Client: The target is a DUF86 domain-containing protein from Cyanophyceae.

Target sequence: MHDLAVLLDIYHAITLIFQYSHNVSYQELEANQEKQDAILRRITIIGEATKRLSPEFRQEHPSIPWKEIAGMRDIISHKYDEVDLAEVWTVIQINLPTLHNYIVTLLPEKNG

Starting minibinder: MSELAEKVKRILRELAEVSPSGAFKVTLAMLERNPGEARRILESLRRYAETADPAIREILERKLEEIQ

This is the structural model for those sequences.
Amino acid sequence: MHDLAVLLDIYHAITLIFQYSHNVSYQELEANQEKQDAILRRITIIGEATKRLSPEFRQEHPSIPWKEIAGMRDIISHKYDEVDLAEVWTVIQINLPTLHNYIVTLLPEKNG
Amino acid sequence: MSELAEKVKRILRELAEVSPSGAFKVTLAMLERNPGEARRILESLRRYAETADPAIREILERKLEEIQ
């Protein structure tokens, strides 16, 4: 199903961000441009993938703020070359764990 | 149950006022759609406070004390 494939893309991108940021302090992230670029790319993927979800799917899952998640990419990338790392840090520490938990509950439909 | 969610929403609104980041607005939208996530979000905010900017940390410490 197209929408399920999109959800899996989002889930995978979040998982990679957690891997890239595992045991990484804010100062370490500030000094590591490769890691910054990798995280930023995955956040962009999450926002773009969210825009590809069907309107019907989003209506069936109103407990997820799809519009706000899609705008998350714009928040992070509003400066093309100079991203606000504090914004990125907040997304990693607060938004992505919460979003990840939501997505996980949607993927397994076996329990209902 | 929704009482915890209302308290956490108030914290997120205040954080969104002092932070230029849209990230707290996304978290607020998540909580508005899923009040049952309030405890999980609260725990994330408590952990975040240990690494936050001083201004955000001050708000979190004060407001989180009220919830206990």

Consultant: Every structure and binding outcome we discuss is a computed prediction, and none is a laboratory measurement.

Client: Does T27A, in the binder's second helix, do anything to binding?

Consultant: Yes, it greatly strengthens predicted binding. Thr27 rests against target Ile94 and hydrogen-bonds to Asn95, whereas alanine only grazes them. Elsewhere, binder Ala23 gains contact with target Val91, and binder Arg40 with target Thr98. The smaller side chain may let the helices settle together better. This becomes the current lead.

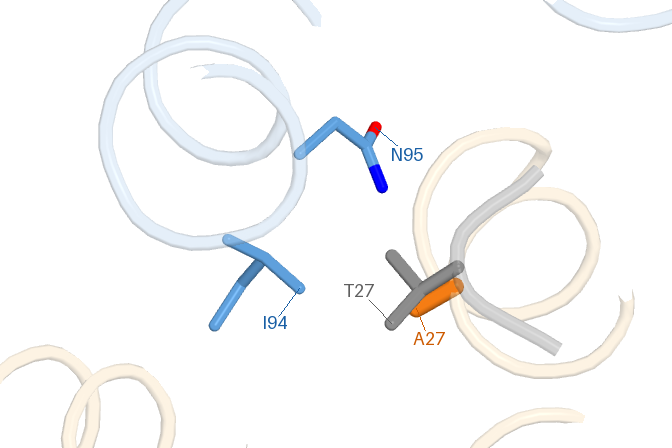
T27A beside target Ile94 and Asn95, with the old side chain gray, the new one orange and target residues blue. The close-ups each come from a single predicted structure, whose polar contacts are dashed; a bond that most other predictions lack is treated as absent in the text.

Client: Does the binder attach better with R40M, in its third helix?

Consultant: No, it is predicted to attach less well. Methionine keeps arginine's contacts with target Thr98 and Asn101 but loses the hydrogen bond to Asn101, which may account for the drop.

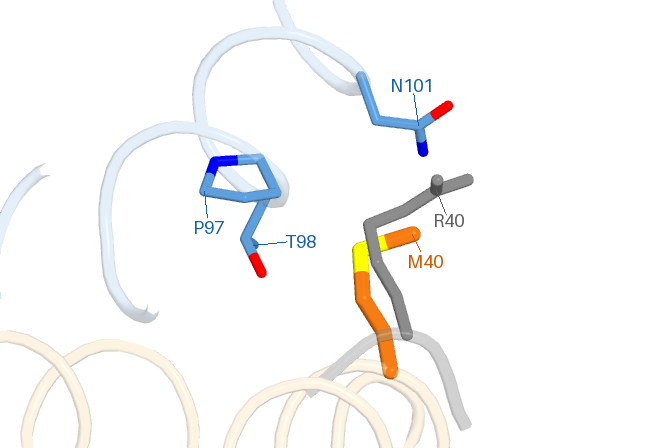
R40M near target Pro97, Thr98 and Asn101.

Client: Is N34D, in the loop between those helices, an improvement or a regression?

Consultant: A predicted regression. Asn34 lies against target Tyr102, while aspartate only brushes that ring and Ser63. The two side chains are similar in shape, so the added negative charge is a plausible cause.

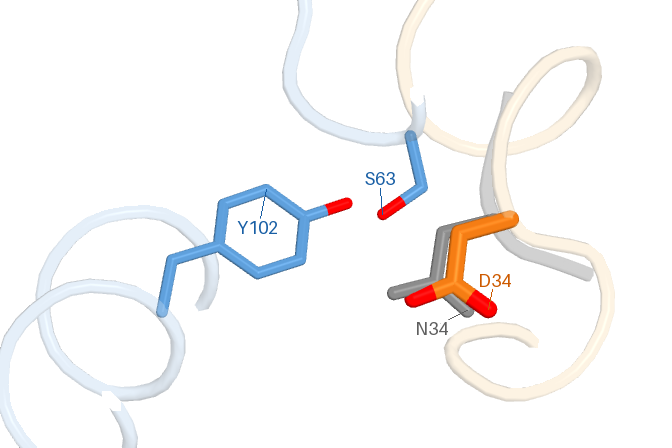
N34D with target Ser63 and Tyr102.

Client: Does Y48F, in the third helix, affect binding?

Consultant: Yes, it weakens modelled binding. The ring still meets target Trp89, Thr90, Gln93 and Ile94, but without its hydroxyl it cannot hydrogen-bond to Thr90. Binder Glu37 also loses its bond to target Asn101, and nothing appears to compensate.

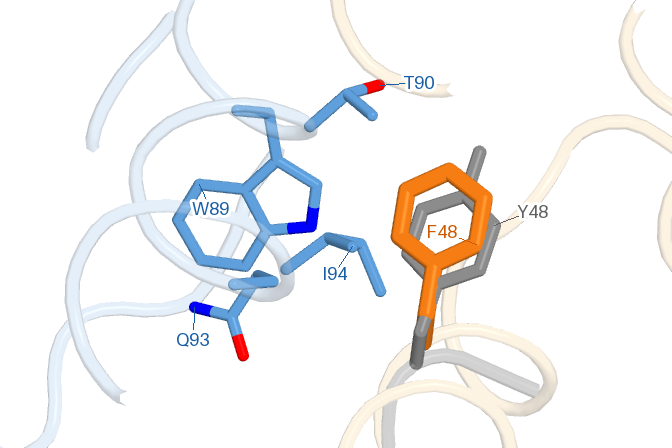
Y48F among target Trp89, Thr90, Gln93 and Ile94.

Client: Is attachment better with R33M in the second helix and T51V in the third?

Consultant: No, it is expected to be far poorer. Methionine stays against target Pro65 but gives up arginine's salt bridge to Glu68 and contact with Ser63. Valine touches target Trp89 without threonine's hydrogen bond. Both substitutions remove polar interactions, and their costs cannot be separated.

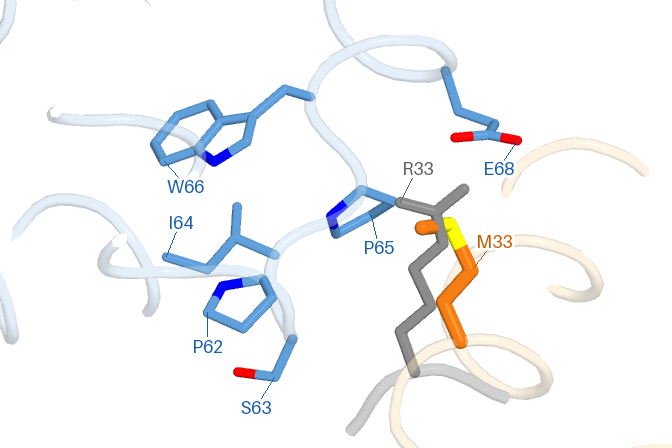
R33M beside target Pro62 through Trp66 and Glu68.

Client: How does R40E compare with the current lead?

Consultant: It is a predicted regression. Glutamate still hydrogen-bonds to target Asn101 but no longer reaches Thr98. Nearby, binder Glu37 loses its hold on target Asn101 and Tyr102, perhaps because two negative charges a helical turn apart repel each other.

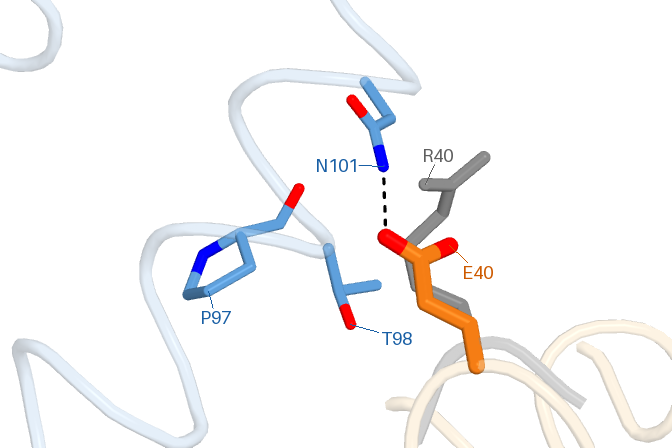
R40E near target Pro97, Thr98 and Asn101.

Client: Does T51I alone change anything?

Consultant: Yes, computed binding weakens. Like valine, isoleucine touches target Trp89 without the hydrogen bond, suggesting that threonine's hydroxyl is useful. Contacts shift farther away too: binder Met30 trades target Leu99 and Tyr102 for Ile69.

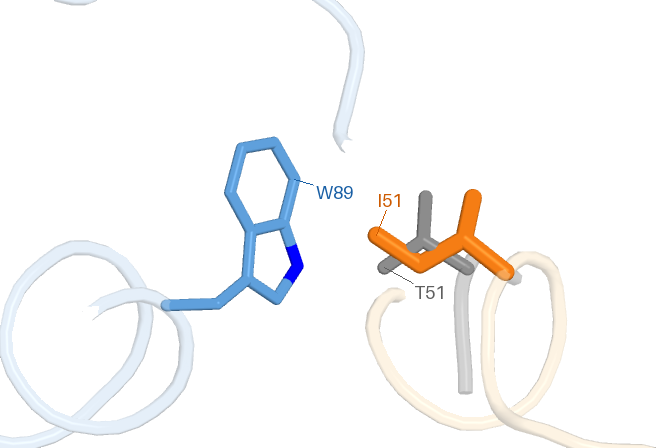
T51I next to target Trp89.

Client: Does the binder hold on better with G22L, at the start of the second helix, plus R40G?

Consultant: No, its predicted hold is weaker. Leucine reaches target Ile75, but Gly22's backbone hydrogen bond to target Glu87 disappears. Gly40 has no side chain to replace arginine against target Thr98 and Asn101, and glycine also tends to destabilize helices. Either substitution could be responsible.

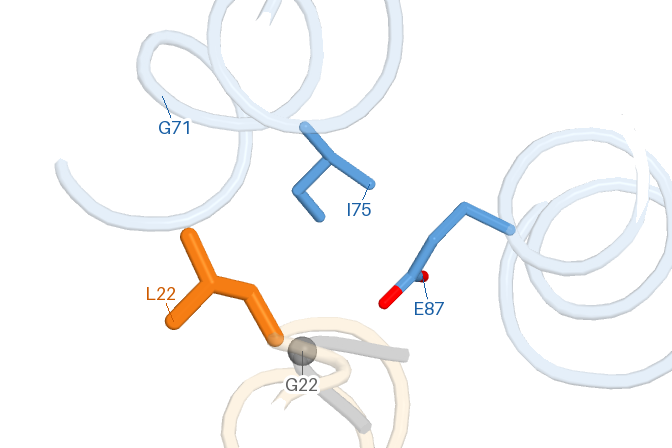
G22L with target Gly71, Ile75 and Glu87.

Client: Is R40H with L45Y, both in the third helix, a step forward or back?

Consultant: A large step back in the predictions. In the current lead, Arg40 meets target Thr98 and Asn101, and Leu45 leans on target Ile94. This candidate cannot be placed reliably on the target, so crowding by the larger tyrosine is only a guess.

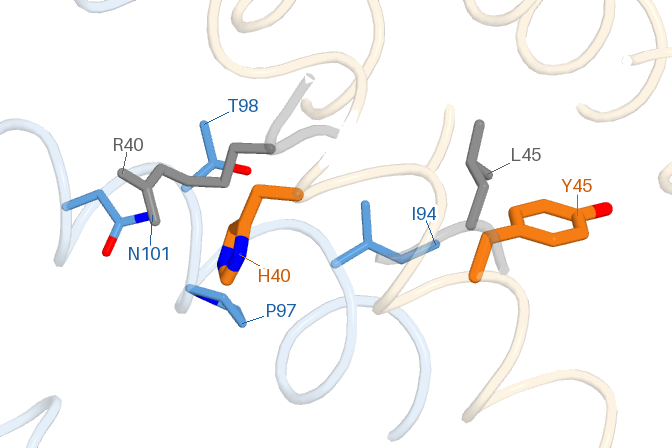
R40H and L45Y with target Ile94, Pro97, Thr98 and Asn101.

Client: Do V26Q, in the second helix, and N34S make a difference?

Consultant: Yes, they weaken predicted binding. Val26 touches target Glu68 and Asn95; glutamine hydrogen-bonds to the Glu68 backbone and to Asn95, and also reaches Ile75. Ser34 stays against target Tyr102. However, binder Ala23 loses target Val91, and binder Met30 loses target Leu99 and Tyr102. The new polar bonds may not repay that lost packing.

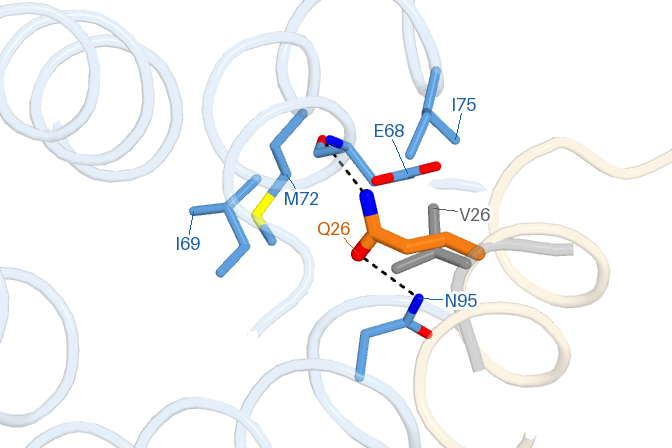
V26Q among target Glu68, Ile69, Met72, Ile75 and Asn95.

Client: Does N34Y help the binder attach?

Consultant: No, it is predicted to attach far less well. Asn34 sits against target Tyr102, but with tyrosine no dependable binding arrangement emerges. The loop may lack room for a ring, though there are no contacts to confirm that.

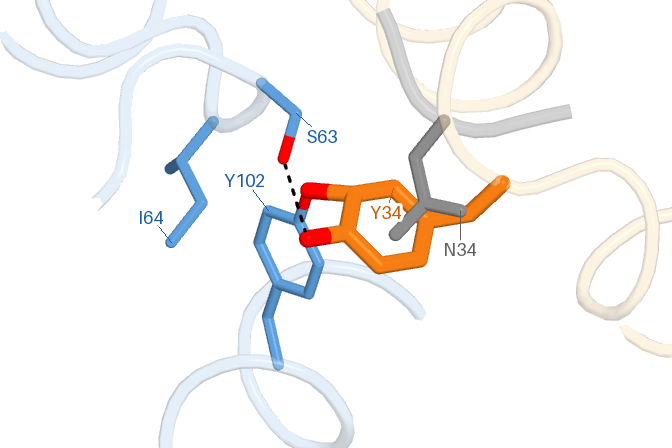
N34Y near target Ser63, Ile64 and Tyr102.

Client: Are A29Y and R33F, together in the second helix, an improvement or a regression?

Consultant: A large computed regression. Ala29 and Arg33 both lie against target Pro65 and engage Glu68, the arginine through a salt bridge. The candidate's placement is uncertain, but two bulky rings and a lost positive charge plausibly suit this patch poorly.

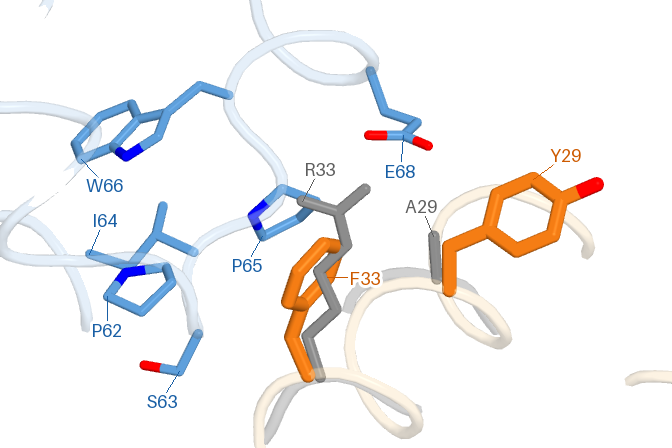
R33F and A29Y laid onto the earlier design's pose, beside target Pro62 through Trp66 and Glu68.

Client: What do R33V and T51F do to binding?

Consultant: They sharply weaken it in the prediction. Valine cannot form Arg33's salt bridge to target Glu68, and phenylalanine cannot reproduce Thr51's hydrogen bond to target Trp89. With no trustworthy structure for this candidate, I can't say which matters more.

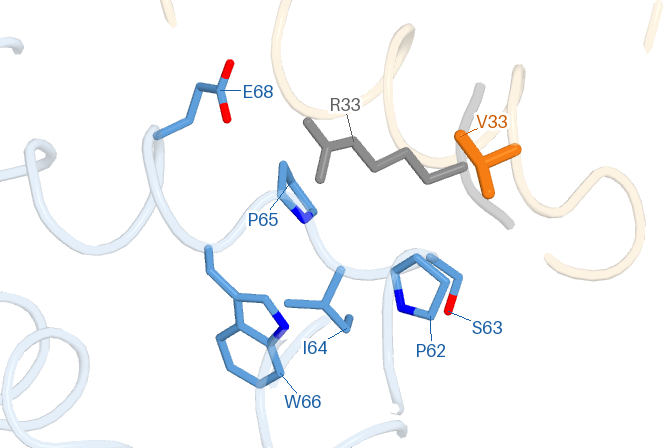
R33V beside target Pro62 through Trp66 and Glu68.

Client: Does the binder attach better with E37F, early in the third helix, combined with Y48F?

Consultant: Yes, it is predicted to attach better. Phe37 loses glutamate's hydrogen bond to target Asn101, but keeps Thr98 and Tyr102 and adds Ser63 and Ile64, spanning the target's helix and loop. Binder Asn34 gains a hydrogen bond to target Ser63, while Phe48 again keeps its packing and lacks the bond to target Thr90.

Since Y48F alone is unfavorable, the gain points to Phe37, whose ring probably suits this partly nonpolar patch better than a charge does. Both substitutions enter the current lead.

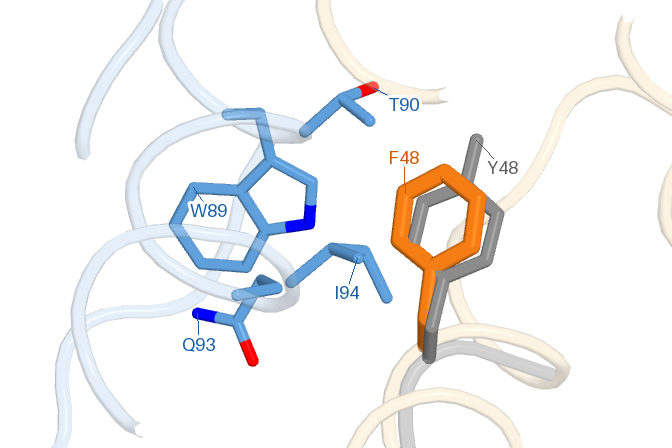
Y48F among target Trp89, Thr90, Gln93 and Ile94.

Client: Where does S21R, in the loop before the second helix, plus R40N stand against that lead?

Consultant: Far behind in predicted binding. Ser21 hydrogen-bonds to target Glu87, and Arg40 lies along target Thr98 and Asn101. An arginine near Glu87 might seem attractive, but the candidate finds no convincing position on the target, so contacts don't explain the result.

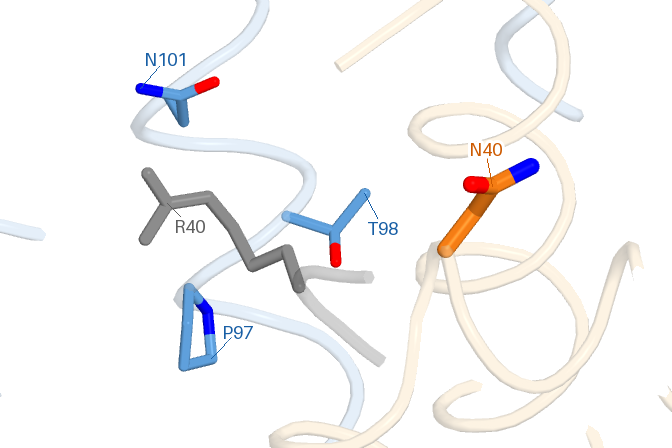
R40N laid onto the earlier design's pose, near target Pro97, Thr98 and Asn101.

Client: Does S21N with F37E alter binding?

Consultant: Yes, modelled binding weakens. Asn21 still touches target Glu87 but hydrogen-bonds to Thr90 instead. Glu37 regains target Asn101 while letting go of Ser63 and Ile64, and binder Asn34 loses Ser63 too. That fits a useful role for Phe37, although Asn21 may share the cost.

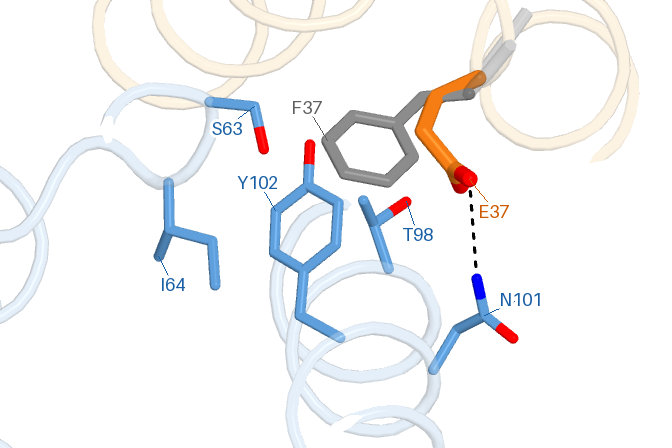
F37E with target Ser63, Ile64, Thr98, Asn101 and Tyr102.

Client: Is attachment any better after V26I and R40E?

Consultant: Yes, it is predicted to be better. In the current lead, Val26 touches only target Asn95; isoleucine also reaches Glu68, Ile69 and Ile75. Glu40 exchanges arginine's packing against target Thr98 and Asn101 for a hydrogen bond to Asn101, and binder Ser44 loses target Gln93 and Ile94.

The added nonpolar contact may help, and Glu40 may be easier to accommodate now that binder position 37 is uncharged, but neither effect is isolated. Both substitutions carry forward.

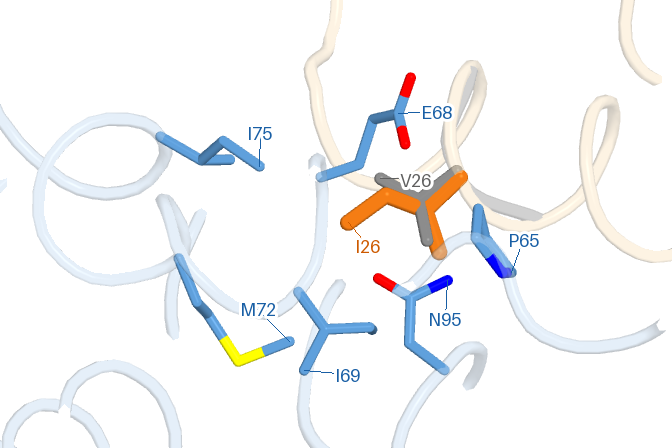
V26I among target Pro65, Glu68, Ile69, Met72, Ile75 and Asn95.

Client: On this lead, is N34D an improvement or a regression?

Consultant: A large predicted regression. Asn34 here touches and hydrogen-bonds to target Ser63, while the aspartate candidate has no reliable bound structure. Aspartate adds a charge and loses the amide's ability to donate a hydrogen bond, and either could matter.

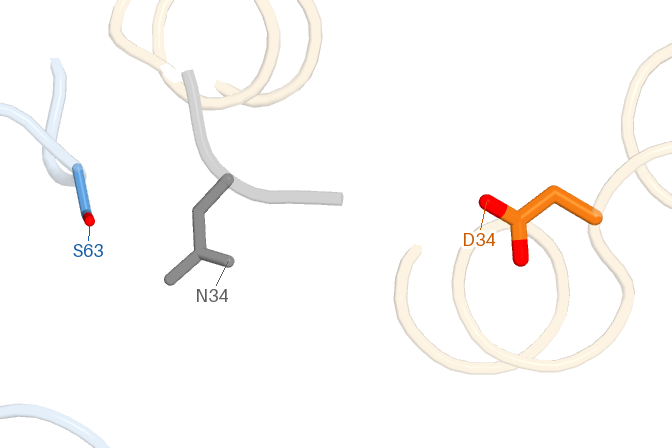
N34D laid onto the earlier design's pose, beside target Ser63.

Client: Which design comes out best overall?

Consultant: The one carrying V26I, T27A, E37F, R40E and Y48F. It is predicted to bind far better than the start, and its interface is modelled with confidence.

Final sequence: MSELAEKVKRILRELAEVSPSGAFKIALAMLERNPGFAREILESLRRFAETADPAIREILERKLEEIQ

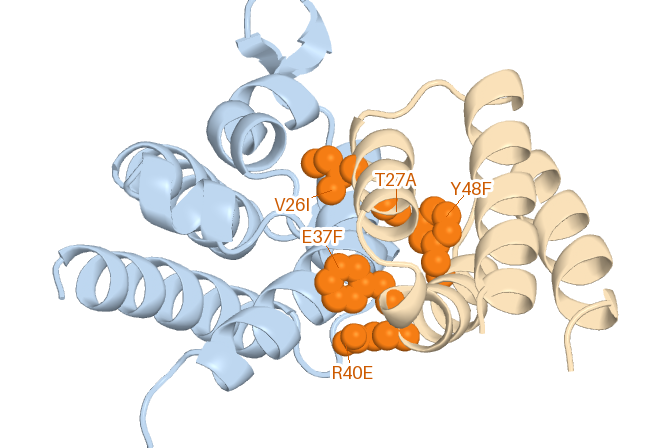
The final complex, with the target pale blue, the binder pale orange and side chains that differ from the start as orange spheres.

Client: So what does this target want from a binder?

Consultant: The predictions favor a closely fitting, mostly nonpolar center. The clearest preferences are a small alanine at binder position 27, facing target Ile94 and Asn95, and phenylalanine at 37, between target Ile64 and Tyr102. Binder Ile26 extends the packing toward target Ile69 and Ile75, though its gain comes paired with Glu40. Binder Phe24, Leu45 and a ring at 48 cover target Ile94, with no sign that phenylalanine beats tyrosine at 48.

Around that center, they favor polar partners: binder Ser21 and the neighboring backbone for target Glu87, Asn34 for target Ser63, Thr51 for target Trp89, and Arg33 along the target loop around Pro65. Position 40, facing target Asn101, appears to depend on context, since glutamate fares worse alone but is accepted alongside Ile26 and Phe37.

They disfavor aspartate or tyrosine at binder position 34 and nonpolar replacements for Thr51. Nonpolar residues at 33, glutamine at 26 and larger side chains at 21, 22, 29 or 45 also look risky, though that evidence comes only from paired substitutions.